Changing a minibinder against the endoribonuclease YbeY

A phenylalanine, the first of an adjacent pair flanked by aspartates, marks the site studied here on endoribonuclease YbeY from Anaerolineaceae. All structures and outcomes below were computed, and none was tested experimentally.

Target sequence: MIYFFVDEAYEALVRKEPLIRAAEETLRVENHSDSDVTISIQNDEALKSLNAQFMGTEAPTDVLSFTMDFFDPETERQYLGDILISYERAEEQAQTAGHSTENELILLIVHGILHLVGYDHGTEEEKSKMWKTQSEILKQLGCEIKRLPE

Starting binder, 92 residues: MSEIEKSFKFRVEGIYKRFRKNYGKRLGLQGKYEIKSSEDTITVRFKIWNSESSKEFELTFSKDMSTEEMIDKLLDEMAEKFGTKRMRFYAN

The predicted pose of the binder on its target:
Amino acid sequence: MIYFFVDEAYEALVRKEPLIRAAEETLRVENHSDSDVTISIQNDEALKSLNAQFMGTEAPTDVLSFTMDFFDPETERQYLGDILISYERAEEQAQTAGHSTENELILLIVHGILHLVGYDHGTEEEKSKMWKTQSEILKQLGCEIKRLPE
Amino acid sequence: MSEIEKSFKFRVEGIYKRFRKNYGKRLGLQGKYEIKSSEDTITVRFKIWNSESSKEFELTFSKDMSTEEMIDKLLDEMAEKFGTKRMRFYAN
Repeated sequence: MIYFFVDEAYEALVRKEPLIRAAEETLRVENHSDSDVTISIQNDEALKSLNAQFMGTEAPTDVLSFTMDFFDPETERQYLGDILISYERAEEQAQTAGHSTENELILLIVHGILHLVGYDHGTEEEKSKMWKTQSEILKQLGCEIKRLPE
Repeated sequence: MSEIEKSFKFRVEGIYKRFRKNYGKRLGLQGKYEIKSSEDTITVRFKIWNSESSKEFELTFSKDMSTEEMIDKLLDEMAEKFGTKRMRFYAN
């Protein structure tokens, strides 16, 4: 189940269906079809505040991922965690890269879910594996991405 | 209050609120934390309880330790003492 929230400021700018589909496909590819995730699209100030609180960095960020990874006995499903995305950072990054904001949001969602399922990019081997999987998923989604992930 | 103490308290508040939201409420648990500092140390205490059980721990850190290391050790202890998986956070 994808629990999807959009700040009212962006509701008219965001189509939920393509973003939910991207999340579901990423979970399916990673053998997590029975897992739950929350995705929230917020403003820069919200992400900056949470970045400071959880990462110790008082700076804007495009995406934050919080692993919770527990089995919920009431739903009988695995809860993987939360992904929060700054619409403003996504819009700026999409403009700089030359692809749509929707494709940028898809990129950040795929990237965030890969973190929740255990991918990282702290070593060259980890980075290579994560980027390869991410690229394959984006290709399956038909998503044109013109920037390298960080 | 020193800058290190302010930073640590801010980080712990966020971690505690997220922990309570996802673990505490589902299990009907109450909880609290306290942070105290001395000239050279910072001590954090967590307690979680319900009508049937109580779990608690205390950690003391040297102020020479980075805030990141303090938070890493805190997350490890919470996972161990409360029987949950370790929380992890990623930016970008």

The binder met the target mainly through its first helix and its last strand. Each mutant was made from the baseline, the best design so far, and compared with it. Changes always refer to the binder and were kept only when they produced a new baseline.

1. R88N lowered predicted affinity. R88, in the last strand, had packed against target T67 and formed backbone hydrogen bonds with it. The shorter asparagine may have supported this pairing less well, but the mutant had no reliable pose to inspect.

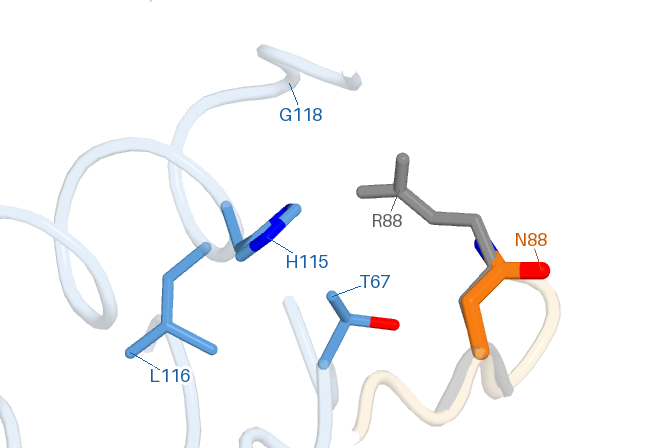
R88N near target T67 and H115, with the old side chain gray, the new one orange and target residues blue. Only one of the repeated predictions is pictured each time, with dashes for its possible hydrogen bonds; the text goes by what most predictions agree on, which may be fewer bonds.

2. With F10L/R88S, predicted affinity was much lower. F10, in the first helix, had rested on target A52 and Q53, and R88 on target T67. Both replacements were smaller, but the complex could not be modelled with confidence and neither change could be blamed alone.

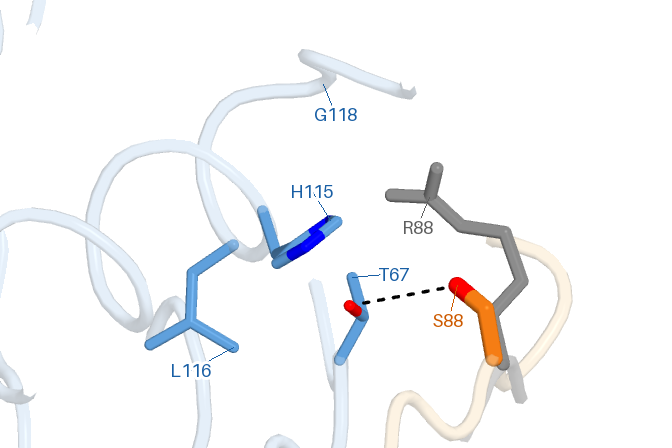
R88S near target T67, H115 and L116.

3. E68T/R88Y/A91L decreased predicted affinity sharply. Binder E68, in the second helix, had only grazed the target, whereas strand residues R88 and A91 had lain against target T67 and M55. Bulkier side chains might have crowded the strand, although no dependable pose emerged to show it.

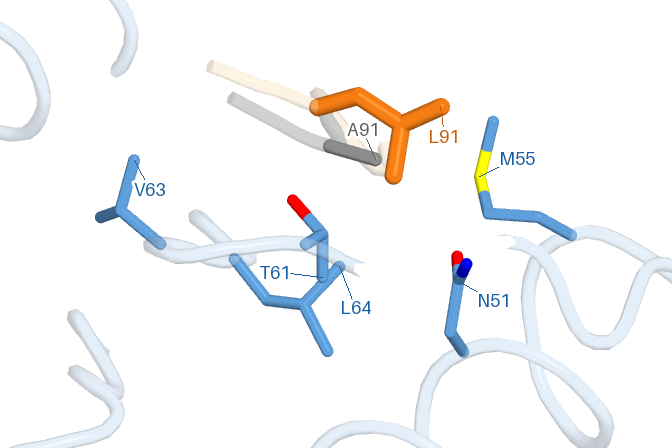
A91L among target N51, M55 and L64.

4. For K85V, predicted affinity was lower. K85, in the loop before the last strand, had formed a salt bridge with target D69. Valine cannot pair with a carboxylate, which probably explained the decrease; the mutant's placement was uncertain.

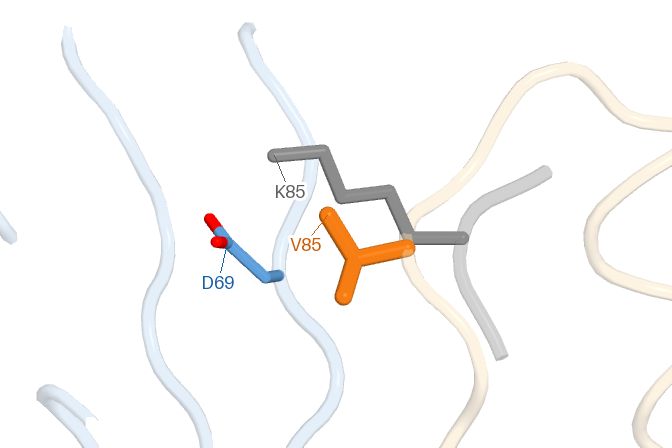
K85V beside target D69.

5. G14Y/E68Q/N92L gave much lower predicted affinity and no trustworthy pose. Helical residues G14 and E68 had made only marginal contact, while the backbone of terminal N92 had hydrogen-bonded to target V63, H111 and H115. A tyrosine ring may have lacked room beside target Q53 and F54, but the changes were not separated.

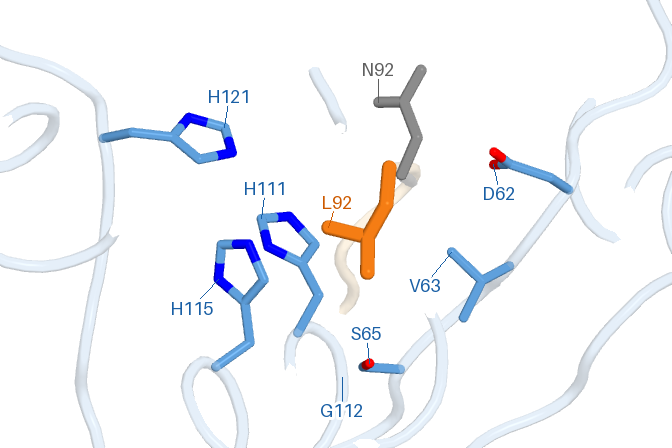
N92L near target V63, H111 and H115.

6. After R11L/F89L, predicted affinity fell steeply. R11, in the first helix, had hydrogen-bonded to the backbone of target Q53 and F54, and strand residue F89 had packed on target F54 and F66. Leucine offers neither side-chain hydrogen bonds nor a ring, so either loss could have mattered. The pose was unresolved.

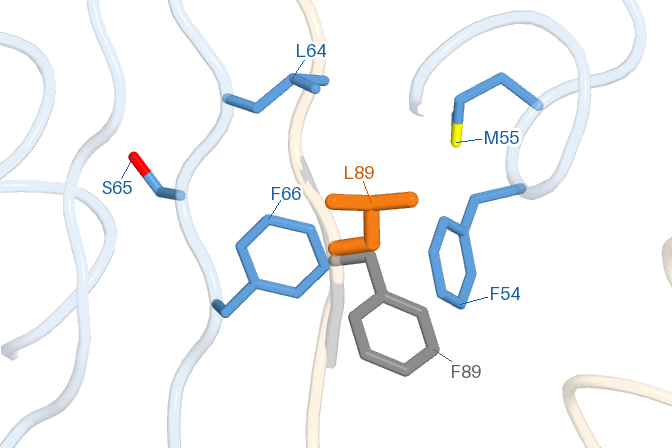
F89L near target F54, M55 and F66.

7. N22R/N92G increased predicted affinity and became the baseline. In the first helix, N22 had touched only target M68. The longer arginine also reached target F70 and Y79, hydrogen-bonded to Y79 and formed a salt bridge with target D82. Terminal G92 kept the backbone bonds to target V63 and H111 and exchanged H115 for T61. The arginine's reach was a plausible cause, though both changes may have contributed.

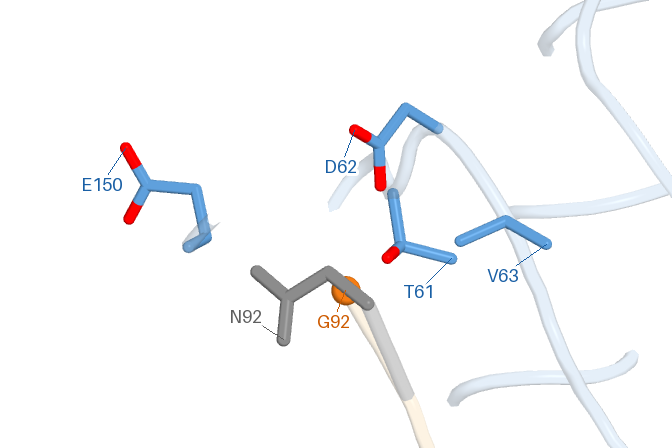
N92G near target T61, D62 and V63.

8. R18L raised predicted affinity greatly and was carried into a new baseline. R18, in the first helix, had packed on target F54 and F66 and paired with target D82. Leucine gave up that salt bridge but touched target M68 as well as both rings. This greasy patch apparently suited a nonpolar side chain better, especially with R22 already available to pair with D82.

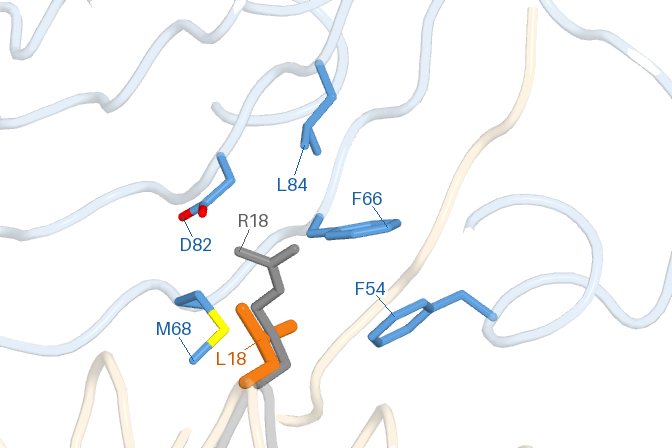
R18L among target F54, F66, M68 and D82.

9. With E13R/A91D, predicted affinity decreased markedly. Helix position 13 merely brushed target Q53 before and after. A91 had packed on target M55; aspartate added a hydrogen bond to target N51 and contacts with target T61 and L64, while binder R26 left target Y79. Burying a charge beside methionine and leucine probably cost more than the new bond returned, although A91D was not tested alone.

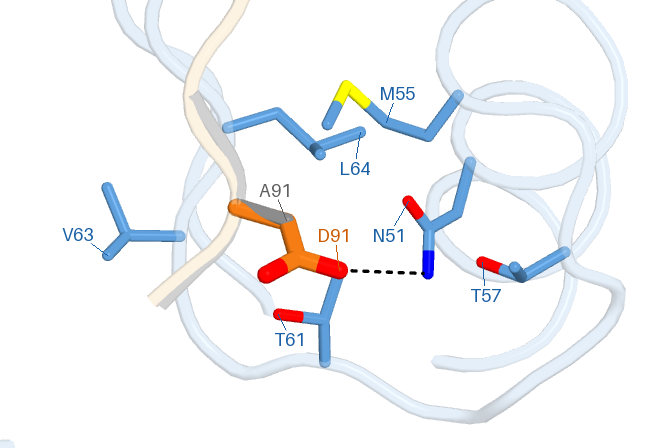
A91D among target N51, M55, T61 and L64.

10. For K17N/L27R/K36E, predicted affinity was higher, making this the baseline. Positions 17, in the first helix, and 36, in the first strand, made no lasting target contact. Helix residue L27 had packed on target F70 and P73; arginine kept P73 and hydrogen-bonded to the backbone of target F71. Binder F19, T84 and M87 now met F70, while R26 left F70 and Y79. This rearrangement may have helped, but no single change could be credited.

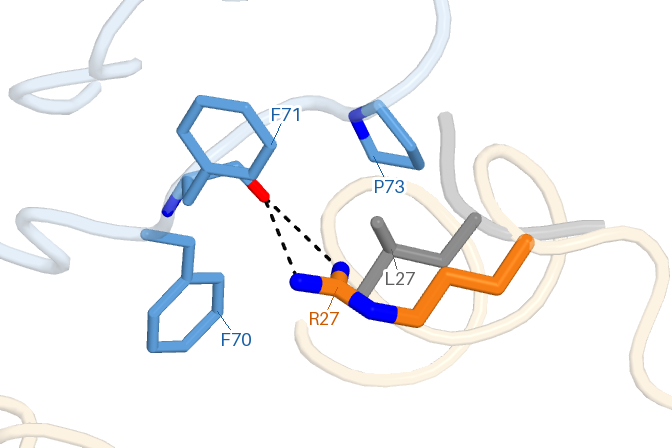
L27R near target F70, F71 and P73.

11. R11I made predicted affinity much lower. Arginine had packed on target Q53, M55 and G56 and bonded to the backbone of Q53 and F54; isoleucine kept only the packing on Q53. Farther away, binder F19 and M87 lost target F70 as R27 gained it. This lone change suggested that arginine's length and hydrogen-bond donors anchored the helix.

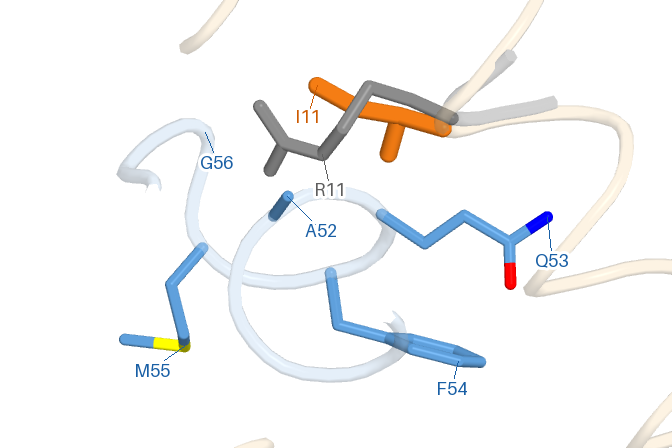
R11I near target Q53, F54, M55 and G56.

12. R11A/R22F/R26M, all in the first helix, caused a large decrease in predicted affinity. A11 scarcely reached target Q53. F22 preserved the packing on target M68, F70 and Y79 but lost the polar bonds to target T38, Y79 and D82. M26 lay on target F70 in place of salt bridges with target D72 and E74. Binder K21 picked up D82, yet that and the nonpolar packing seemed insufficient to replace the arginines.

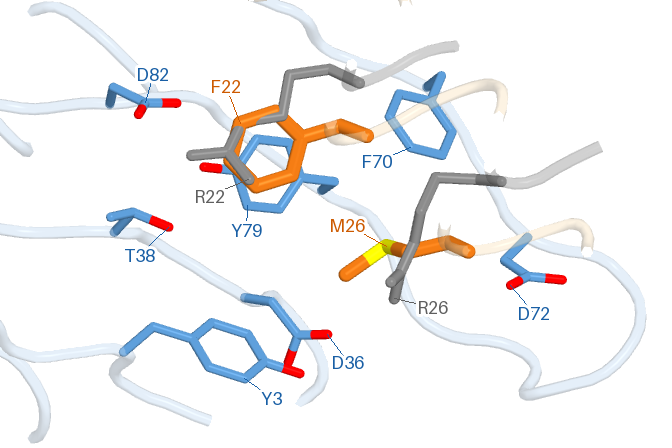
R22F and R26M near target T38, F70, D72, Y79 and D82.

13. T84V/R88N left predicted affinity about the same, and the baseline stood. Loop residue V84 packed on target F70 as the similarly shaped threonine had. N88 lost the packing on target T67 but kept the backbone pairing. The contrast with mutant 1 suggested that the improved interface, or V84, made the arginine dispensable.

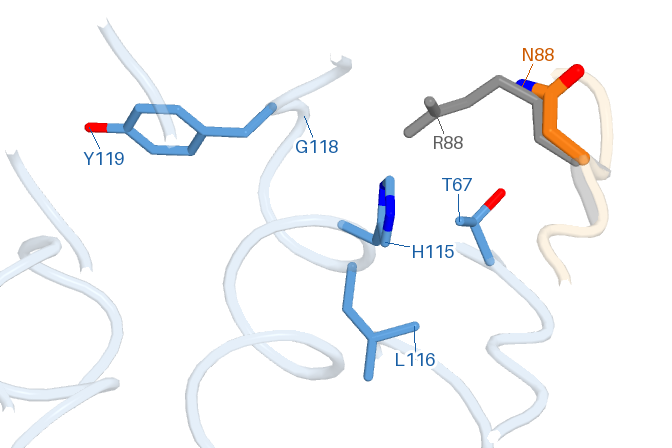
R88N near target T67, H115 and Y119.

14. With F89N, predicted affinity dropped heavily, and no convincing pose remained. The strand's phenylalanine had lain against target F54 and F66. A small polar amide was presumably a poor partner for those rings, and here no other change shared the responsibility.

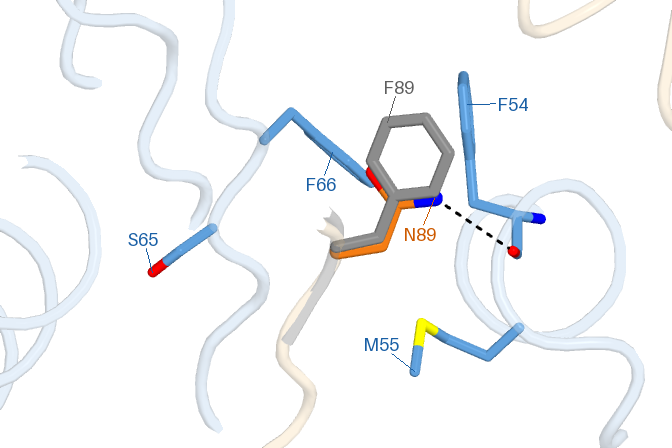
F89N near target F54 and F66.

15. K25Q/E68M/M87N yielded far lower predicted affinity. Helix positions 25 and 68 lost only faint contacts. Loop residue M87 had packed on target M68 and F70, whereas asparagine instead hydrogen-bonded to the backbone of target T67. Binder R11, F19 and R26 also lost contacts. Removing the methionine's nonpolar cover was the likeliest cause, though it was not isolated.

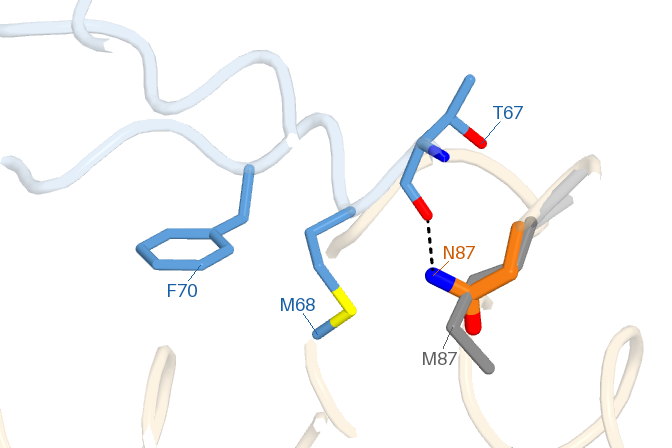
M87N near target T67, M68 and F70.

16. For R11N/L18I/R26Y, predicted affinity was greatly reduced. These helix positions had held the backbone of target Q53 and F54, the patch around target F66, and target D72 and E74, respectively. Asparagine shortened the reach, isoleucine moved the branch point and tyrosine removed the charge. Without a reliable pose, their effects could not be distinguished.

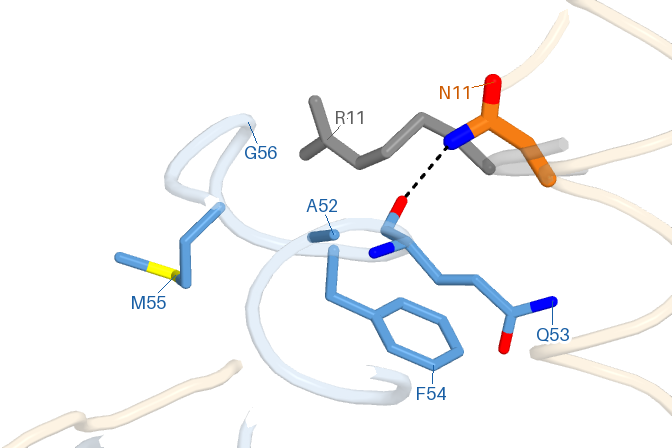
R11N near target Q53, F54 and G56.

17. S53V had essentially no effect on predicted affinity and was not kept. Neither serine nor valine at this position in the binder's third strand made steady contact with the target, consistent with the neutral result.

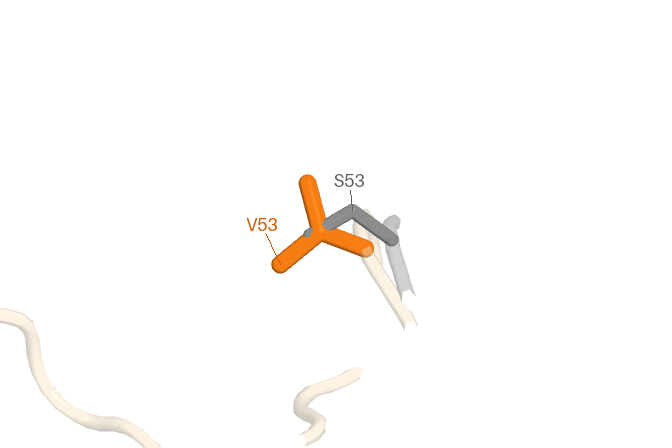
S53V, with no target residue close enough to be drawn.

18. F10Q/Y23L/K25P decreased predicted affinity substantially. Q10 still packed on target Q53 but lost target A52 and the backbone bond to Q53. L23 touched target F70 as tyrosine had, and P25 lost a glancing contact with target E74. Binder R11, I15 and F19 also shed contacts. Proline may have distorted the first helix, which carried all three changes, but losing the F10 ring could also have mattered.

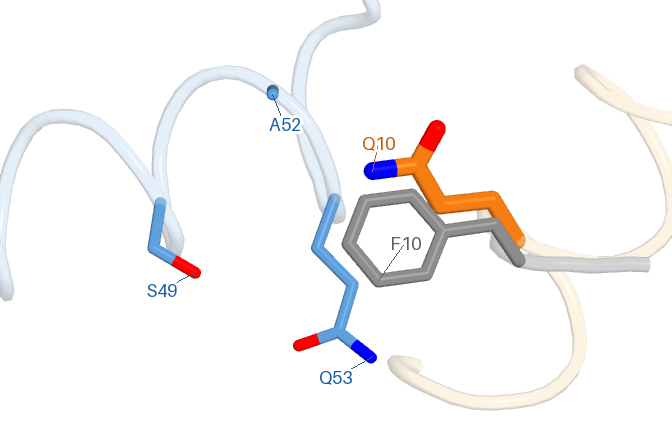
F10Q near target S49, A52 and Q53.

The best design was mutant 10, which carried K17N/R18L/N22R/L27R/K36E/N92G. Its interface was modelled confidently, and its predicted affinity was much higher than that of the starting binder.

Final sequence: MSEIEKSFKFRVEGIYNLFRKRYGKRRGLQGKYEIESSEDTITVRFKIWNSESSKEFELTFSKDMSTEEMIDKLLDEMAEKFGTKRMRFYAG

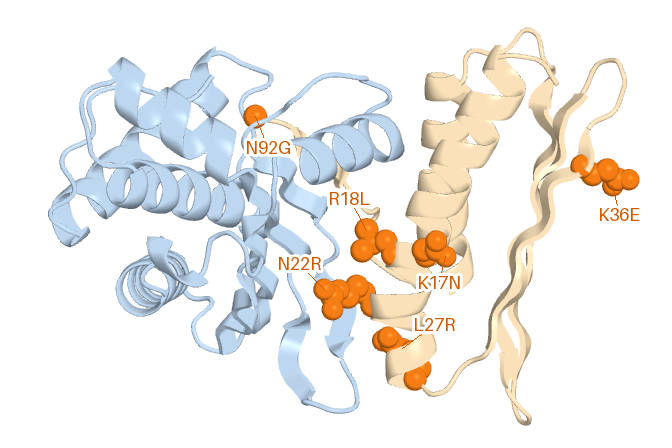
The final complex, with the target pale blue, the binder pale orange and side chains that differ from the start as orange spheres.

The predictions favored a nonpolar center, with binder L18 and F89 against target F54 and F66. Around it, they favored long, positively charged side chains: R11 for the backbone of target Q53 and F54, and K85 for target D69. Single changes supported these four choices. Combined changes pointed less firmly to R22 for target Y79 and D82, R26 for target D72 and E74, R27 for the target F71 backbone, and nonpolar M87 over target M68 and F70.

The binder's last strand paired through its backbone with target T67, S65 and V63, and the best design ended in small residues, A91 and G92. The predictions argued against charge at position 18, a small polar residue at 89 and nonpolar replacements for R11 or K85. More tentatively, they disfavored bulk or charge at position 91 and proline within the first helix.